The target is bacterial coenzyme PQQ synthesis protein D (PqqD).

Target sequence: MNLELNTRIVRIADLMTTSVDKEIIIMNLAKNNYVALDDIGRRIWAILENPCRIDELCQQLSQEYKTDLAQVTADVLPFLNELQAEGLVCTADEV

Starting minibinder: RLNLGIKTLPLEEFLRKLENNRDAFRQLMRQLVEEEGVELSEEEFEELVDEVLDELREEARRARRGKSPSEAMAAIFRVAREAVRRLLR

Computed backbone of the complex, before any changes:
């Protein structure tokens, strides 16, 4: 399902994570996959510890990284779609 | 422009990262023990970590011979669960 700016995103339950160097490694045992995030991806993962609307997430990142909101949104939406495809996040409104 | 992307790790790289970082492996073992609902003393937990880490290192050697990623992962968790069960006796 396509993610929209007013969608609330939440981490999937039952994930295991660990930190190595500057990366966080996320394990989805159900899908048997291993994903590493660093830098900004790691920051996004930390913010998602609590359910967060995509527009709010993008506004926060725009301020933190001093980057135009439209550009942040264009970068973050595909990233969140990838996280969802790997089974790492889901929408809170669809629960 | 933000540089964002997901890096899917091959099993070989994943095992190497854990093999070379005991603290990262400890973090995973703590989560596994919590998932099992088991209370361990710090001494018992460190013994578990060391035992399973030895098996991880063996599996990393086998993965370099082209073993399937799911086989290596299953072996790690099997050893961890067996070690937990043994400590509970």
């Amino acid at each position: 399902m396509n993610l929209e700016l007013n969608t609330r995103i939440v981490r999937i339950a039952d994930l295991m994570t660990t930190s190595v160097d500057k990366e966080i490694i996320i394990m989805n045992l159900a899908k048997n996959n291993y994903v590493a995030l660093d830098d900004i991806g790691r920051r996004i993962w930390a913010i998602l510890e609590n359910p967060c609307r995509i527009d709010e997430l993008c506004q926060q990142l725009s301020q933190e990284y001093k980057t135009d909101l439209a550009q942040v949104t264009a970068d973050v939406l595909p990233f969140l779609n990838e996280l969802q495809a790997e089974g790492l996040v889901c929408t809170a409104d669809e629960v | 422009r933000l540089n964002l992307g997901i890096k899917t790790l091959p099993l070989e790289e994943f095992l190497r990262k854990l093999e070379n970082n005991r603290d990262a492996f400890r973090q995973l073992m703590r989560q596994l023990v919590e998932e099992e609902g088991v209370e361990l003393s710090e001494e018992e937990f460190e013994e578990l970590v060391d035992e399973v880490l030895d098996e991880l290192r063996e599996e990393a050697r086998r993965a370099r011979r082209g073993k399937s990623p799911s086989e290596a992962m299953a072996a790690i968790f099997r050893v961890a669960r067996e070690a937990v069960r043994r400590l509970l006796r």

Every structure and binding outcome here comes from computation, not experiment.

## Candidate 1: F77→L

F77, in the binder's fourth helix, rests against target M16, M27 and L29. The F77→L variant is predicted to engage the target about as strongly as the starting design, which remains the working design. Leucine reaches only L29, suggesting that the ring's other contacts are dispensable.

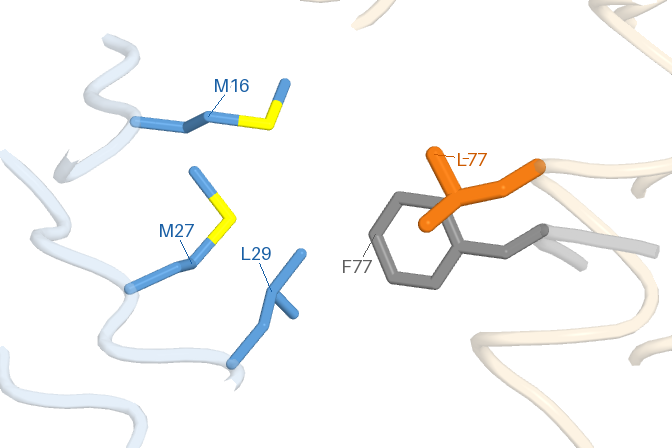
F77→L beside target M16, M27 and L29, with the old side chain gray, the new one orange and target residues blue. These views use one predicted model apiece and draw its polar contacts as dashes; the description keeps to bonds found in a majority of the models.

## Candidate 2: L28→H

Binder L28, in helix 2, lies against target M16, T18 and M27. With histidine, predicted binding suffers severely, and the mutation is dropped. No reliable pose emerges; a polar ring probably suits this largely nonpolar patch poorly.

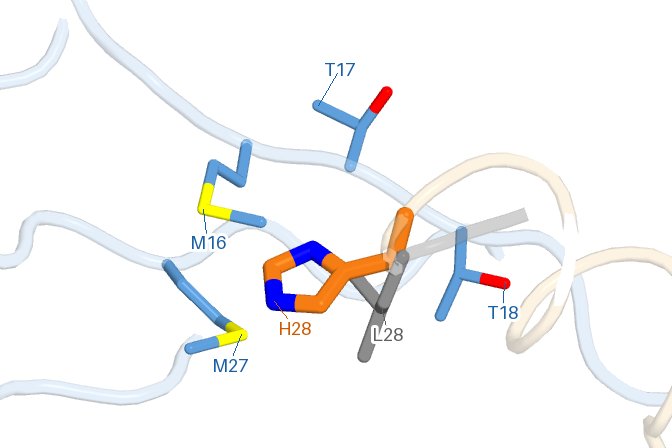
L28→H laid onto the earlier pose, with target M16, T18 and M27.

## Candidate 3: K7→Q

K7, in the binder's N-terminal loop, forms a salt bridge with target E23, touches A36 and pairs with its backbone. Grafting K7→Q onto the working design loosens its modelled grip, so lysine stays. Glutamine keeps only the backbone hydrogen bond, and the lost charge pairing or packing may account for the decline.

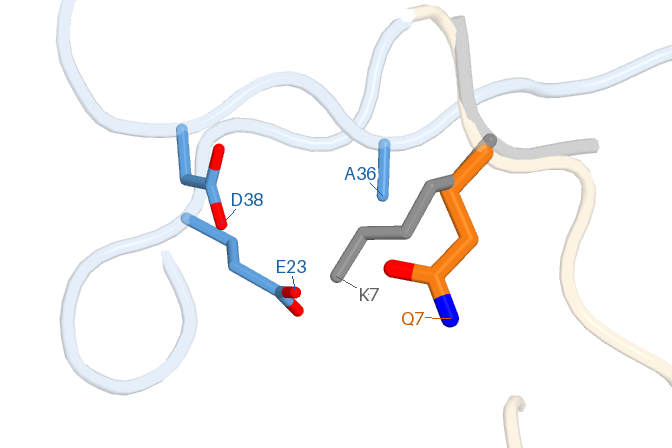
K7→Q with target E23, A36 and D38.

## Candidate 4: K17→M/Q27→L/L28→S

Binder K17 contacts target V20 and pairs with E23, Q27 hydrogen-bonds to target T18 and the S19 backbone, and L28 covers the M16 patch. With these mutations, computed binding appears greatly diminished, and all are discarded. The pose is uncertain. Charge, hydrogen-bonding groups and nonpolar bulk disappear together, so the cause cannot be isolated.

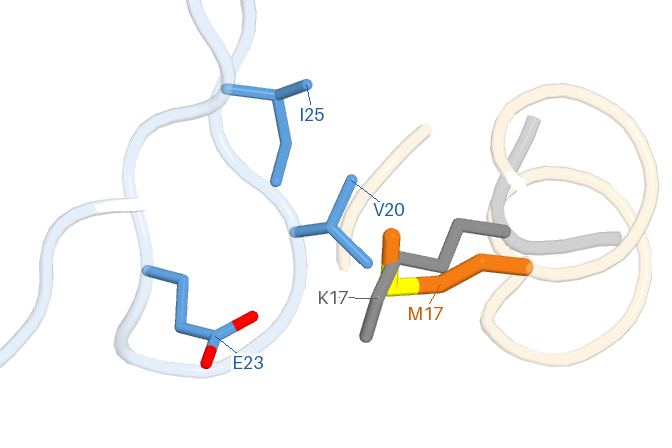
K17→M with target V20, E23 and I25.

## Candidate 5: N21→Q

Binder loop residue N21 only grazes target V20 and D21. The variant's predicted binding is weaker than that of the working design, which stands. No dependable pose results, and such marginal contacts do not explain the loss.

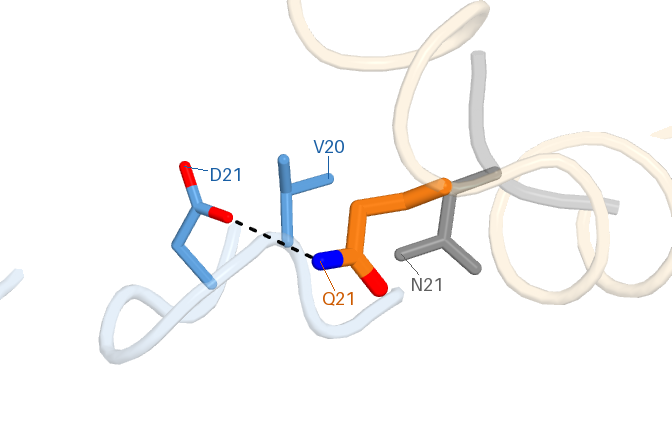
N21→Q with target V20 and D21.

## Candidate 6: L18→V

L18, in the binder's first helix, has no persistent target contact. After L18→V, the expected affinity is lower, and leucine is retained. Valine also stays off the target, while binder A24 gains packing against target T18. The cause may be internal, since valine is smaller and favors helices less.

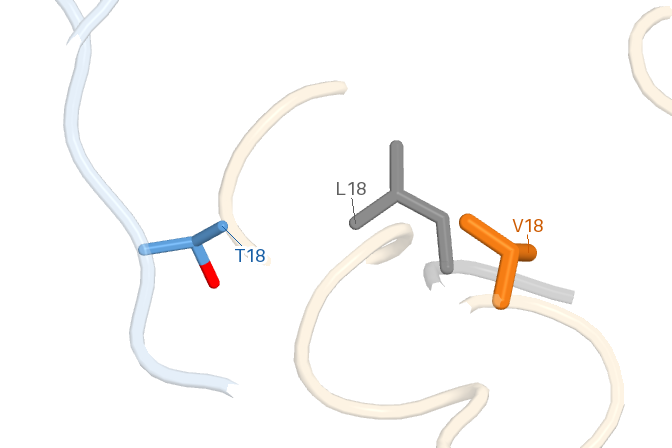
L18→V with target T18.

## Candidate 7: L4→Y/L9→I/E35→R

Binder L4 sits among target I40, I44, D75, V76 and F79, L9 lies on target I25, Y34 and A36, and E35 has no lasting contact. The variant is predicted to engage the target about as strongly as the working design and is not adopted. Y4 and I9 keep the same partners, suggesting tolerance for other hydrophobic shapes, while R35 skims target D14 and M16. Binder N3 gains contacts with target D38 and D39, but L2 loses target V72 and its hydrogen bond to D75.

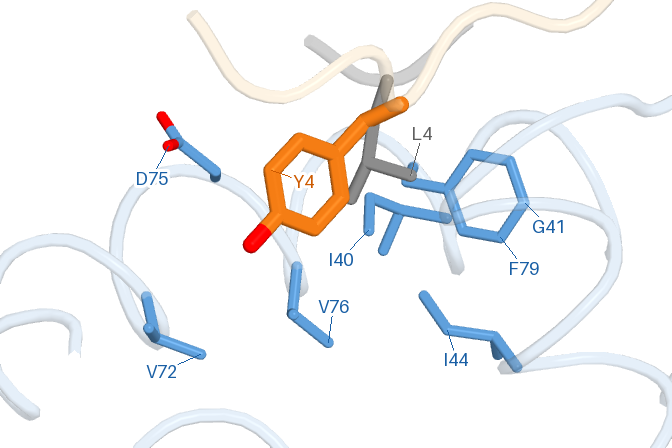
L4→Y with target I40, I44, D75, V76 and F79.

## Candidate 8: I6→V

I6, in the binder's N-terminal loop, nestles against target V35, F79, E82 and L83. With valine, predicted binding improves, and this becomes the working design. V6 keeps those partners and adds a backbone hydrogen bond to E82, although binder L2 leaves target Y65. The shorter side chain may let the loop settle closer.

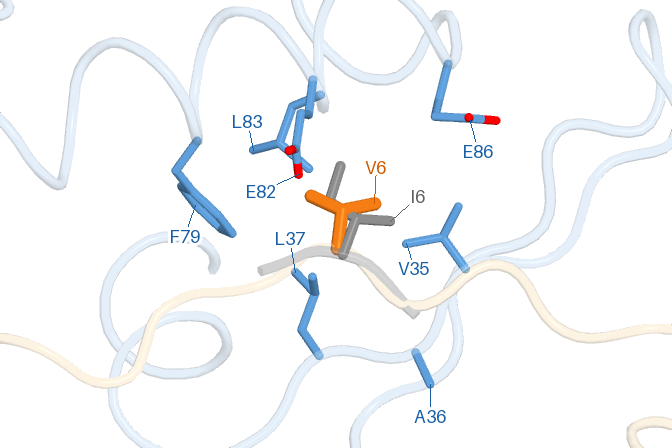
I6→V with target V35, F79, E82 and L83.

## Candidate 9: T8→R

Binder T8 makes only glancing contact with target Y34 and E86. Adding T8→R leaves the modelled grip essentially unchanged, so threonine stays. Arginine forms a salt bridge with target E86 and a hydrogen bond to N33. These gains may be offset as binder V6 loses its bond to target E82 and K17 leaves target I25.

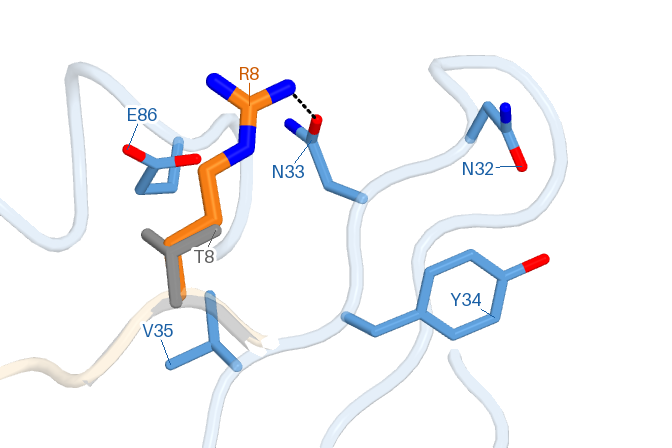
T8→R with target N33, Y34 and E86.

## Candidate 10: V6→Q/A24→E/L28→F

Binder V6 occupies the site beside target F79, A24 makes a backbone hydrogen bond to target T18, and L28 lies alongside. In their mutated forms, computed binding appears sharply diminished, and the set is rejected. No trustworthy pose is found. Polarity at position 6 or crowding near target T18 could each be responsible.

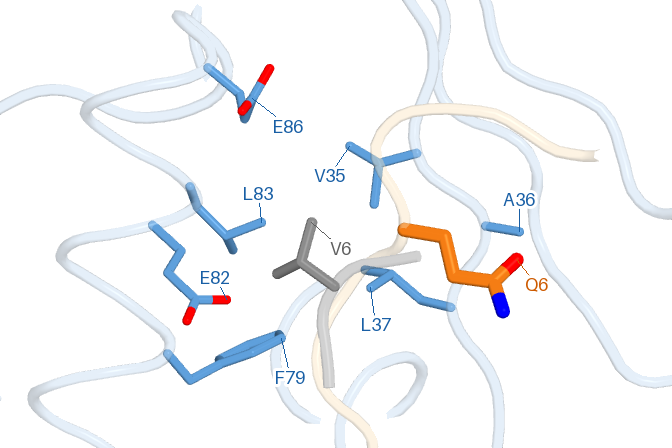
V6→Q with target V35, F79, E82 and L83.

## Candidate 11: M73→F

Binder M73, in helix 4, leans on target Y34. The variant's predicted binding is weaker than the working design's, so methionine is kept. Phenylalanine additionally reaches target M27, L29 and N32, but binder L9 loses its packing on target I25 and Y34 and its backbone pairing changes. The rigid ring may fit less well despite touching more.

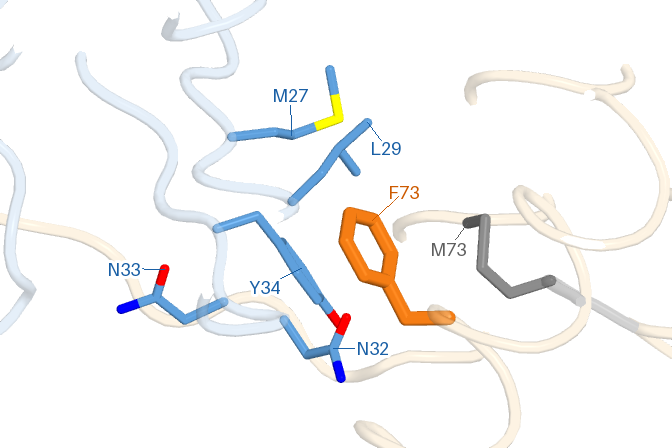
M73→F with target M27, L29, N32 and Y34.

## Candidate 12: L9→M/F14→Y/L32→A

Binder L9 covers target I25, Y34 and A36, F14 meets target I25, M27 and Y34, and L32 touches target M16. After these mutations, the expected affinity is lower, and none is kept. Y14 preserves the ring's contacts, but M9 holds only Y34 and A32 scarcely reaches M16. Thinner nonpolar packing is a plausible cause, though no mutation is isolated.

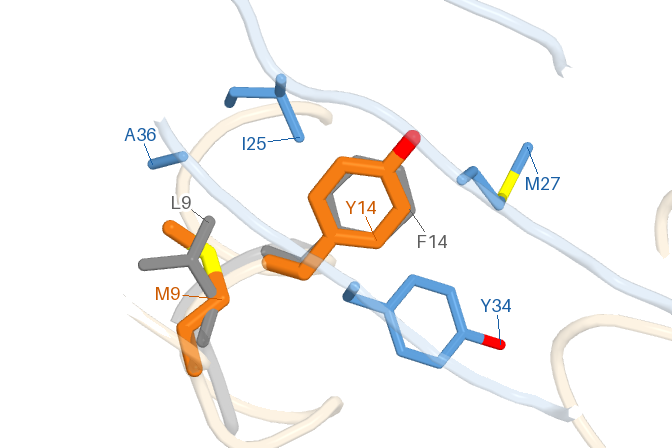
L9→M and F14→Y with target I25, M27, Y34 and A36.

## Candidate 13: L2→R/Q31→L/E35→S

Binder L2 tucks against target I40, T67, V72 and D75, with a backbone hydrogen bond to D75. Q31 touches target M16 and bonds to the T17 backbone, while E35 makes no stable contact. The variant is predicted to engage the target far less strongly and is set aside. Its pose is unresolved; a charge in the L2 site or the loss of Q31's hydrogen bond could contribute.

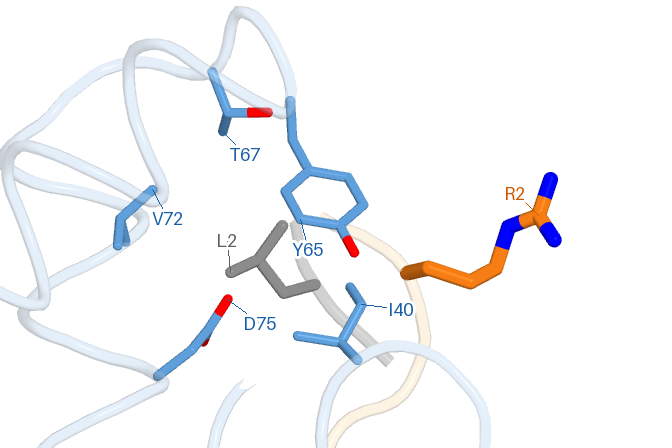
L2→R with target I40, T67, V72 and D75.

## Candidate 14: L2→K

Here only binder L2, beside target I40, V72 and D75, changes. Predicted binding suffers heavily, and leucine stays. With no credible pose, the likely inference is that the site needs a nonpolar side chain, even with acidic D75 nearby.

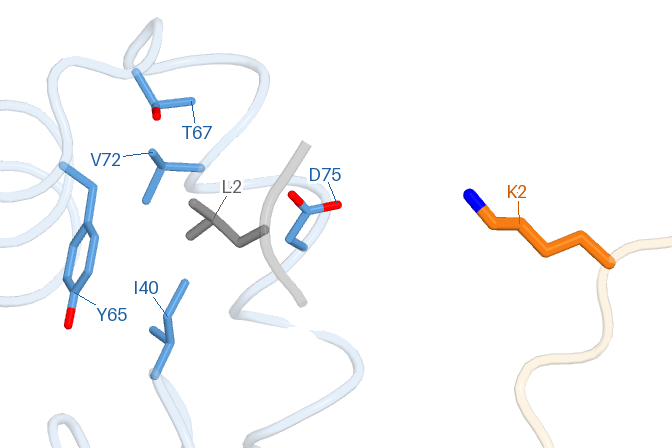
L2→K laid onto the earlier pose, with target I40, T67, V72 and D75.

## Candidate 15: T8→N/F14→L/R85→E

Binder T8 brushes target Y34 and E86, F14 rests on target I25, M27 and Y34, and R85 lies off the interface. Grafting on these mutations leaves the modelled grip about the same, and they are not carried forward. N8 remains peripheral, E85 stays clear, and L14 keeps the ring's partners, suggesting aromaticity is optional. Binder K7 and K17 gain salt bridges to target D38 and D21, respectively. Binder L9 loses the same contacts as in candidate 11, so that shift alone may not explain the earlier decline.

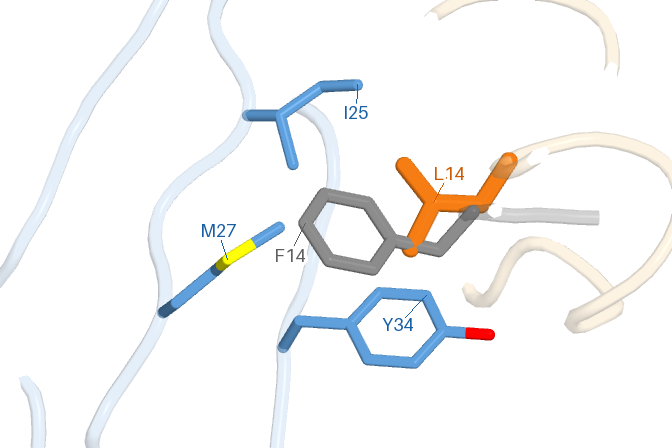
F14→L with target I25, M27 and Y34.

## Candidate 16: L2→E

Binder L2, against target I40, T67, V72 and D75, now becomes acidic. With glutamate present, computed binding appears greatly diminished, and the mutation is discarded. Again no pose is reliable. Target D75 may repel it, but similar losses with either charge point mainly to the missing hydrophobic anchor.

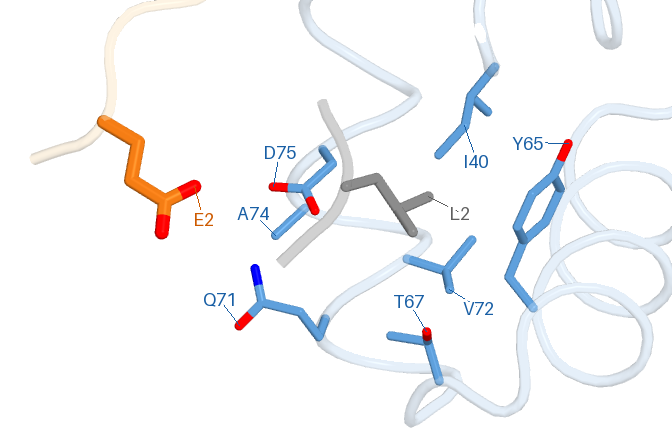
L2→E laid onto the earlier pose, with target I40, V72 and D75.

## Candidate 17: R1→N/K7→Q/R61→E

Binder R1 lightly contacts target T67, Q71 and D75, K7 pairs with target E23 and A36, and R61, in helix 3, has no regular contact. Predicted binding is far stronger than the working design's, and all three mutations are adopted. N1 remains marginal and E61 stays off the target. Q7 loses the salt bridge but, unlike in candidate 3, keeps its packing on A36. Binder L28 leaves target M16 and M27, and E35 approaches the like-charged target D14. These contacts do not explain the gain, and no single mutation can be credited, especially as K7→Q alone was unfavorable in the starting design.

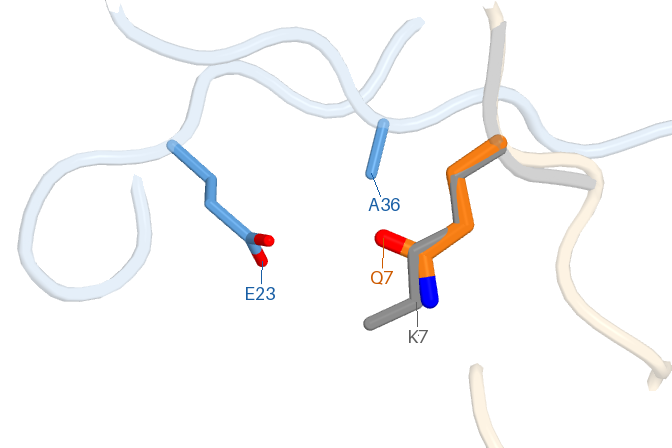
K7→Q with target E23 and A36.

## What the predictions favor

The best design carries R1→N/I6→V/K7→Q/R61→E and is predicted to bind far better than the start, with a confidently modelled interface.

Final sequence: NLNLGVQTLPLEEFLRKLENNRDAFRQLMRQLVEEEGVELSEEEFEELVDEVLDELREEAERARRGKSPSEAMAAIFRVAREAVRRLLR

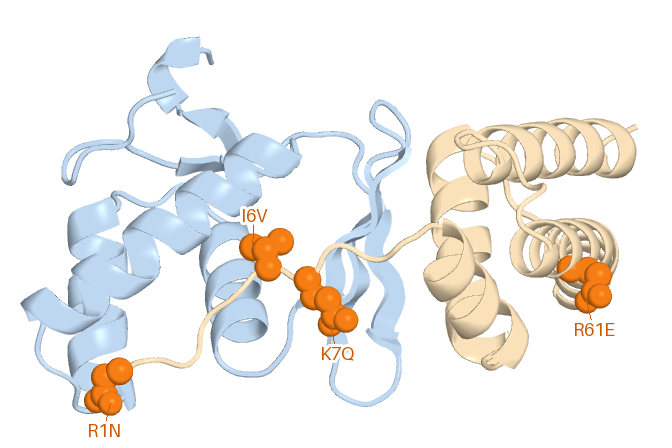
The final complex, with the target pale blue, the binder pale orange and mutated side chains as orange spheres.

The predictions favor an N-terminal loop with hydrophobic anchors: leucine at position 2 against target I40 and V72, leucine or possibly tyrosine at 4 against I44, V76 and F79, and valine rather than isoleucine at 6 against V35 and L83. The backbone of binder positions 7 and 9 pairs with target A36 and Y34.

Nonpolar side chains at binder positions 9, 14, 73 and 77 cover target I25, M27, L29 and Y34, with leucine apparently sufficient at 14 and 77. Along target M16 to S19, the favored design keeps binder L28, flanked by the hydrogen-bonding Q27 and Q31.

The predictions argue against charge at binder position 2, histidine at 28 and phenylalanine at 73, and against L18→V and N21→Q despite their slight or absent target contact. Added salt bridges bring no clear benefit, and a mutation that is unfavorable alone can still belong to a favorable combination.